# Minibinder replacements against a Kazal-type inhibitor from Fulvivirga

The target was a Kazal-type serine protease inhibitor family protein from Fulvivirga sp., possibly a single domain of it.

Target sequence: MYSFGNDHLKEKFDKSNFVALVRIPDQSSSNSSRIFLKVIQSFKGDMKGVYLPESYFEKNDQKEYIIFAKFRGHIFEELILVIARHEALNETKEFLMNQPCFVLEETLEERRKVNPNITGACFKHYDPVCGCDGVTYGNTCDMRNAGIMKFYPGECDQ

Starting 90-residue binder: MVEEALELLNSLSFEELKSLLDDMEQNKEEVKRFLGISDDEFEYMLMVFAVFIFYRDEWTNEKKREYIREERRAFRWIYRAVKELLRRRQ

Predicted complex (target, then binder):
């Protein structure tokens, strides 16, 4: 009922600080109760990958998921929504694509209330991302300091 | 410490690193006691190690150094745990 419940989807999006299309990379067989997920498109947040309990993903034959979650820094707190990509309604996909490029309107001090590990300073490293503004940032930290939270890994196409 | 950690972790295959990550996860309480860390610190360490493992083949050694340096506290734990787990396997 997400066409009637865009308010519910919006509410879940607003509660989350991580929203992304993720892919399960090829992994060796293991006895781990956890699974690594690579971000292939971020709609909110600055993480490139997450490592979550496998039990949240009842269908291990699925490779791609839309994930809404809340983290405290890098520590997982809550999984808010998990949708296998092929099961996602078109309304959900359109909602995520139509979210505006997240422009940071907060001061650094206000951001530190939500995430106290944010310092505003970034290590100088090159791990590029393409922001939703069409700009290549050298890393997600520089992107976040520019107020952009929506990205694809890698450089923008020029 | 950064170079020592990089040298150790680069000497191991993806399969060996993944196996060590699995061992840490499956033996959480023992690893926590060995390292003297909390539940939150353990979960953070696992996330940092997982990111390193699953991105290692995409990253240059310079990027790996930067990541280890950025996550120095977690990599002190990772280094100690990996060395102990490898010792036990012999």

The site consisted mainly of strands and loops. The target's strands presented F36, K38 and Y51, with loops contributing P25 to R34, K48, H74 and F123 to P128. The binder met this surface with helices 2, 4 and 5. All structures and binding outcomes here came from prediction, and none was measured. Each round began from the template, the best design up to that point.

## Round 1: E15D/L21F

E15D/L21F, in helix 2, was expected to hurt binding greatly and was discarded. Binder E15 had only grazed target S28, and D15 found no steady partner. F21 lay against target Y51 as leucine had, but binder K18 and D22 lost their hydrogen bonds to target S30. The bulkier ring may have displaced the helix, though this round did not separate the replacements.

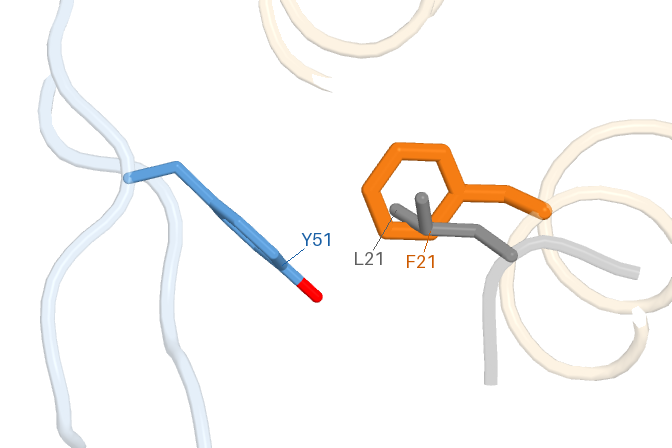
L21F beside target Y51, with the old side chain gray, the new one orange and target residues blue. These views use one predicted model apiece and draw its polar contacts as dashes; only those that persist from model to model count as bonds in the text.

## Round 2: E70W

E70W, in helix 5, was expected to make little difference and was not kept. Glutamate had rested on target F123, and tryptophan reached H125 as well. The added aromatic surface brought no evident benefit.

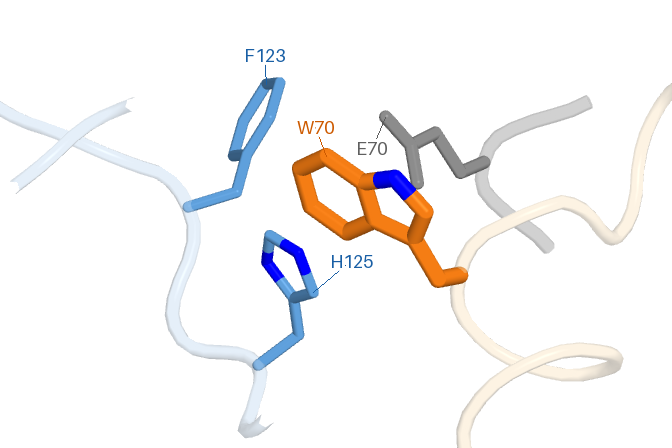
E70W with target F123 and H125.

## Round 3: E25Q/L46R

The pair E25Q/L46R was expected to hurt badly, so the template stood. Binder E25 had hydrogen-bonded to target S33, and L46 in helix 4 had leaned on target R34 and Y51. The variant could not be placed reliably. Removing an acid and adding a positive charge near R34 may have caused repulsion.

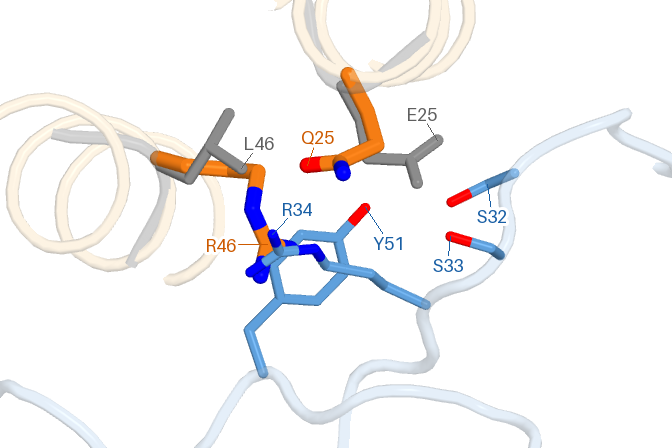
E25Q/L46R laid onto the earlier pose, near target S33, R34 and Y51.

## Round 4: L21F

Alone, L21F was expected to hurt severely and was dropped. Leucine had sat against target Y51, whereas phenylalanine gave no dependable binding geometry. This replacement could thus account for round 1, and it suggested limited room beside Y51.

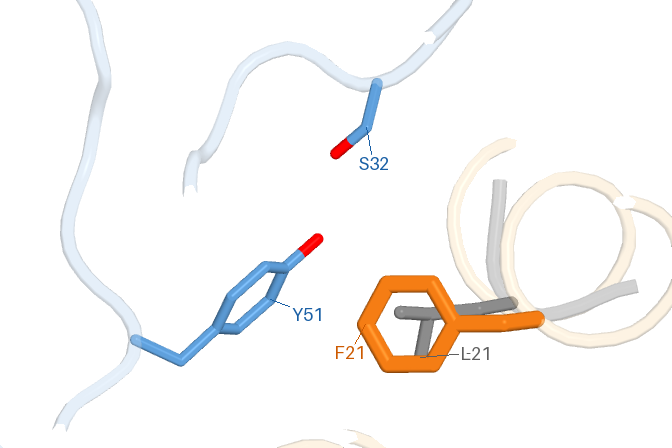
L21F with target S32 and Y51.

## Round 5: E70D

Shortening the acid through E70D was expected to be neutral, leaving the template unchanged. Aspartate gave up the packing on target F123 and only brushed H125. With both larger and smaller residues tolerated, binder position 70 seemed to contribute little.

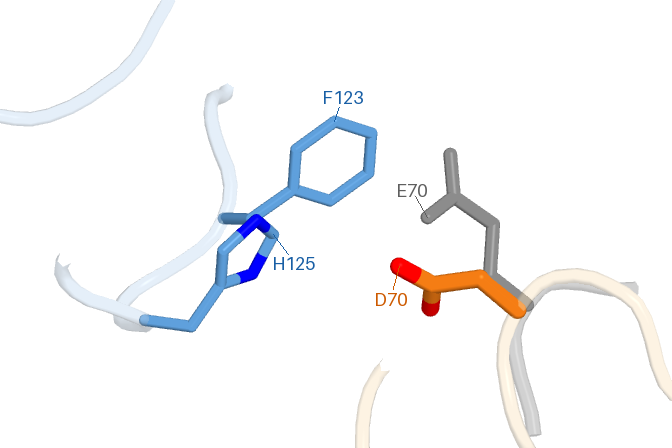
E70D near target F123 and H125.

## Round 6: L21F/Y55S

L21F/Y55S was expected to hurt greatly and was set aside. Binder L21 had touched target Y51, while Y55 had covered target F36 and K48 and hydrogen-bonded to the K48 backbone. No trustworthy arrangement emerged for the variant. Since L21F was damaging by itself, the cost of serine remained unknown.

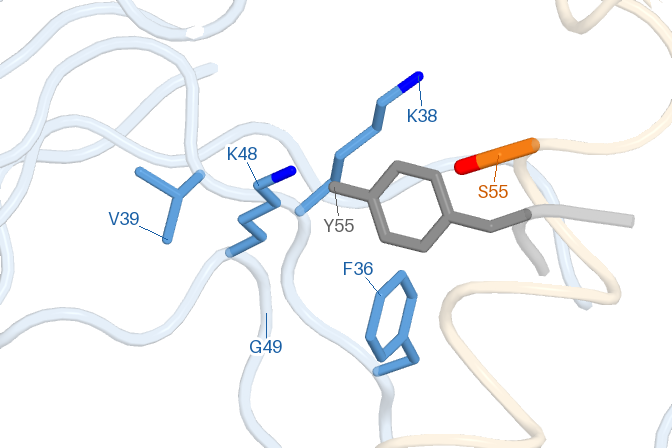
Y55S with target F36, K38 and K48.

## Round 7: K18L

K18L, in helix 2, was expected to help, and it entered the template. Lysine had hydrogen-bonded to target S30; leucine instead nestled against Q27 and S30. A nonpolar side chain may have been cheaper to shield from water along this loop. The gain came despite binder K28 approaching the like-charged target R34.

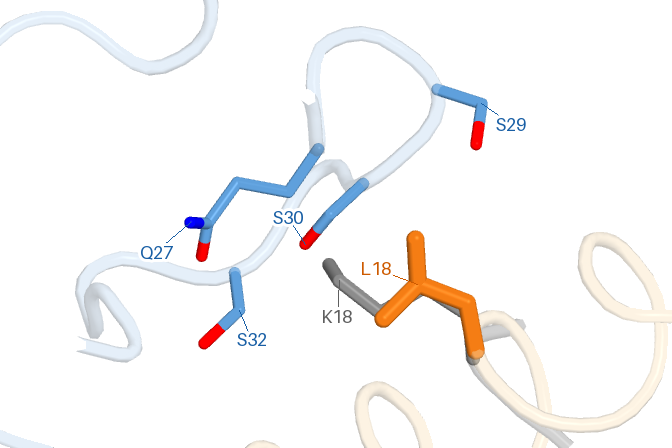
K18L beside target Q27, S29, S30 and S32.

## Round 8: F54Y

Adding a hydroxyl in helix 4 through F54Y was expected to hurt, so phenylalanine stayed. Both rings lay against target P25, Q27 and F36, but in the variant binder L18 lost touch with target Q27 and S30. The hydroxyl may have fitted poorly in this partly nonpolar patch.

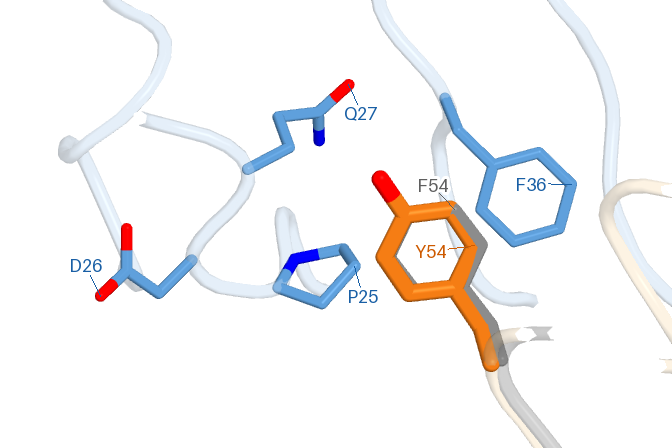
F54Y among target P25, D26, Q27 and F36.

## Round 9: M47Q/F54I

Together, M47Q/F54I were expected to hurt substantially, and neither was kept. Binder M47 had skimmed target G49 and H74, whereas Q47 hydrogen-bonded to the target Y51 backbone. I54 retained target F36 and reached K38 but lost P25 and Q27. Losing the ring's broad coverage was a plausible cause, although neither replacement was tested alone.

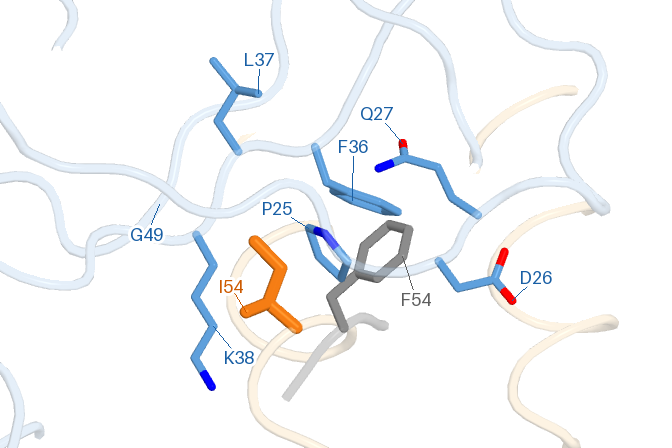
F54I with target P25, Q27, F36 and K38.

## Round 10: E58K

The charge reversal E58K, in helix 4, was expected to hurt severely and was rejected. Glutamate had formed a salt bridge with target K38; with lysine, the binder's placement became uncertain. Attraction had probably turned into repulsion.

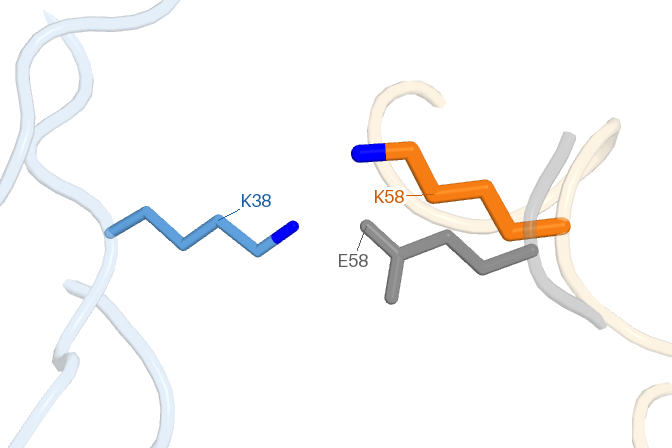
E58K laid onto the earlier pose, beside target K38.

## Round 11: F14Y/D40L

F14Y/D40L was expected to hurt greatly and went no further. In helix 2, Y14 turned a faint contact with target D26 into a hydrogen bond to its backbone. In helix 4, L40 exchanged aspartate's hydrogen bond to the target H74 backbone for packing on I75. That lost polar anchor may have mattered, but either replacement could have been responsible.

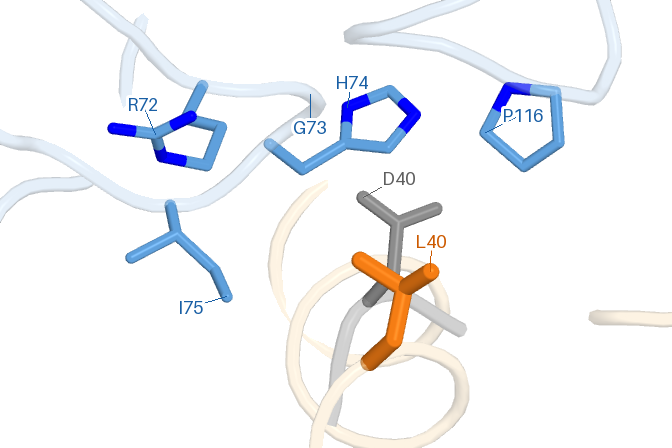
D40L near target R72, H74 and I75.

## Round 12: E25Y/E70M

Replacing two acids, E25Y/E70M was expected to hurt, and the template held. Y25 still lay on target R34 but lacked glutamate's hydrogen bonds to S32 and S33. M70 touched target F123 and H125, losing a hydrogen bond to the latter. Given the earlier tolerance at binder position 70, E25Y was the likelier cause.

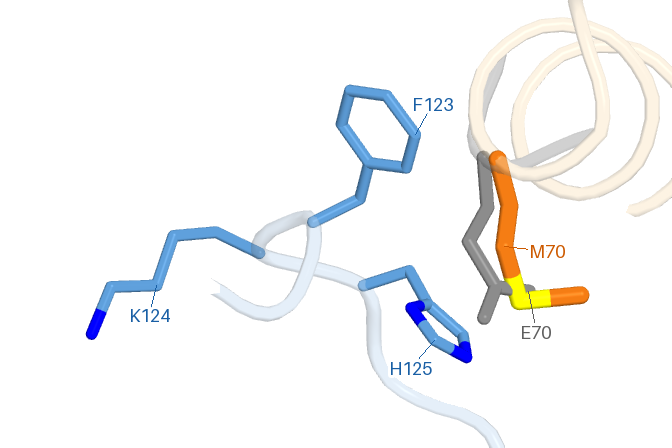
E70M with target F123, K124 and H125.

## Round 13: E15Q/M47N

E15Q/M47N was expected to help, and both replacements joined K18L in the template. Binder position 15 only grazed target S29 before and after. N47 replaced methionine's glancing contacts with hydrogen bonds to the backbone of target G49 and Y51, and binder V51 settled against G49, although L18 lost its loop contacts.

An amide can both donate and accept hydrogen bonds, which suits exposed strand backbone. That made N47 the more plausible contributor, but no variant isolated it.

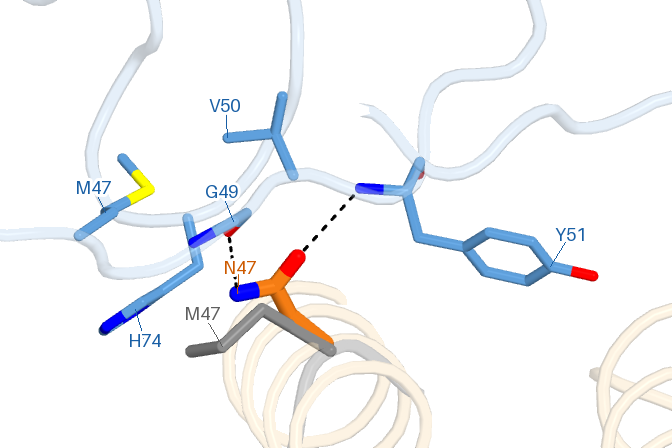
M47N beside target G49, V50, Y51 and H74.

## Round 14: Q15M/E58Q

The combination Q15M/E58Q was expected to hurt and was not adopted. M15 lost glutamine's marginal contact with target S29, while Q58 reduced the salt bridge with target K38 to a hydrogen bond. Taken with E58K, this suggested that the negative charge itself mattered.

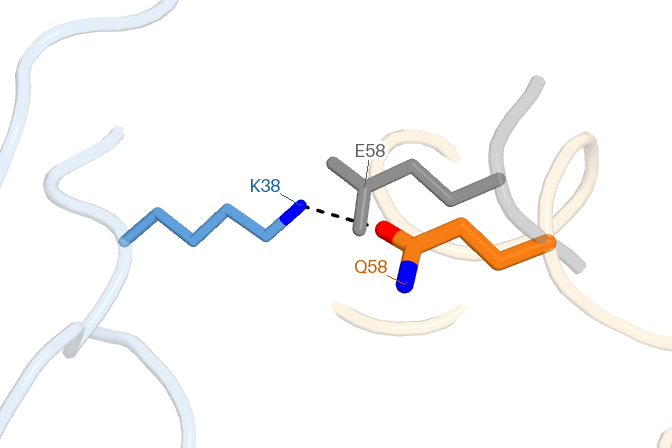
E58Q facing target K38.

## Round 15: E66N

E66N, in helix 5, was expected neither to help nor to hurt, so glutamate remained. Packing moved from target Y126 to H125, again suggesting that this loop was undemanding about its partners.

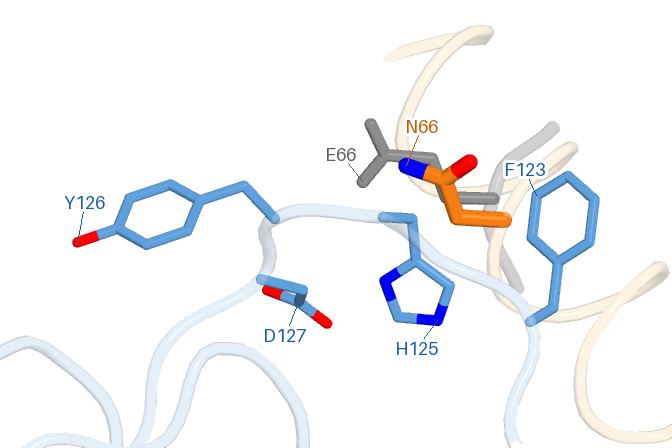
E66N near target F123, H125, Y126 and D127.

## Round 16: A5V/R76E

Little change was expected from A5V/R76E, and the template was retained. These binder positions, in helices 1 and 6, made no lasting contact with the target before or after replacement.

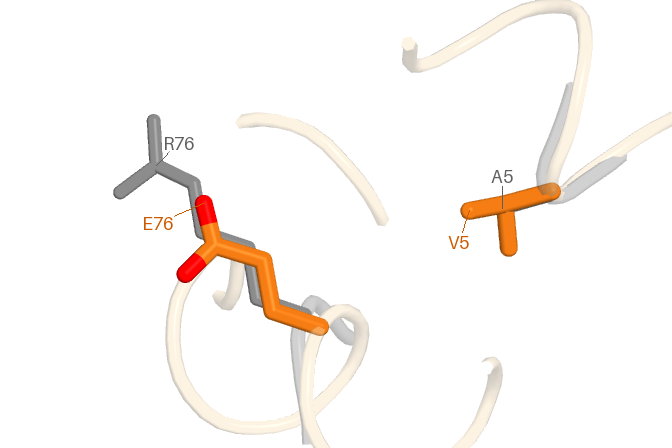
A5V/R76E, with no target residue near enough to draw.

## Round 17: F54L/E58D

F54L/E58D was expected to hurt badly and was discarded. Binder F54 had spanned target P25, Q27 and F36, and E58 had paired with target K38. The variant had no reliable docked position. Both replacements preserved general chemistry but shortened the side chain, so lost reach at either position may have been responsible.

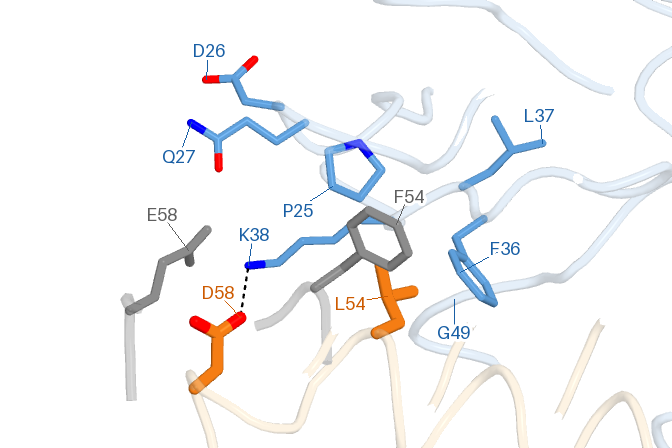
F54L/E58D with target P25, Q27, F36 and K38.

## The resulting design: E15Q/K18L/M47N

The best design was the template from round 13. Its replacements together were expected to help greatly relative to the start, and its interface was predicted with confidence.

Final sequence: MVEEALELLNSLSFQELLSLLDDMEQNKEEVKRFLGISDDEFEYMLNVFAVFIFYRDEWTNEKKREYIREERRAFRWIYRAVKELLRRRQ

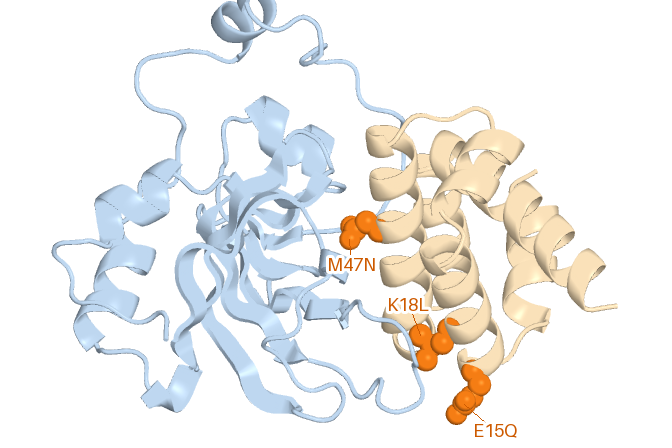
The whole final complex, with the target pale blue, the binder pale orange and side chains differing from the start as orange spheres.

## What the predictions favored

Binder helix 4 carried most of the modelled interface. The predictions favored phenylalanine at 54 against target P25, Q27 and F36, and glutamate at 58 opposite target K38. Asparagine at 47, introduced alongside Q15, appeared to suit the backbone of target G49 and Y51. Binder D40 bonded to target H74, while the unvaried E43, L46, A50 and V51 together covered target R34, F36 and Y51.

On helix 2, the predictions preferred leucine at 21 against target Y51 and leucine over lysine at 18, although the final contacts did not explain the latter. Glutamate at 25 appeared to suit target R34. Binder positions 66 and 70 tolerated change without gain.

The clearest things to avoid were phenylalanine at 21, tyrosine at 54 and positive charge at 58. Paired replacements also argued, less firmly, against aliphatic residues at 54, a neutral or shorter side chain at 58, arginine at 46, and removing the acids at 25 or 40.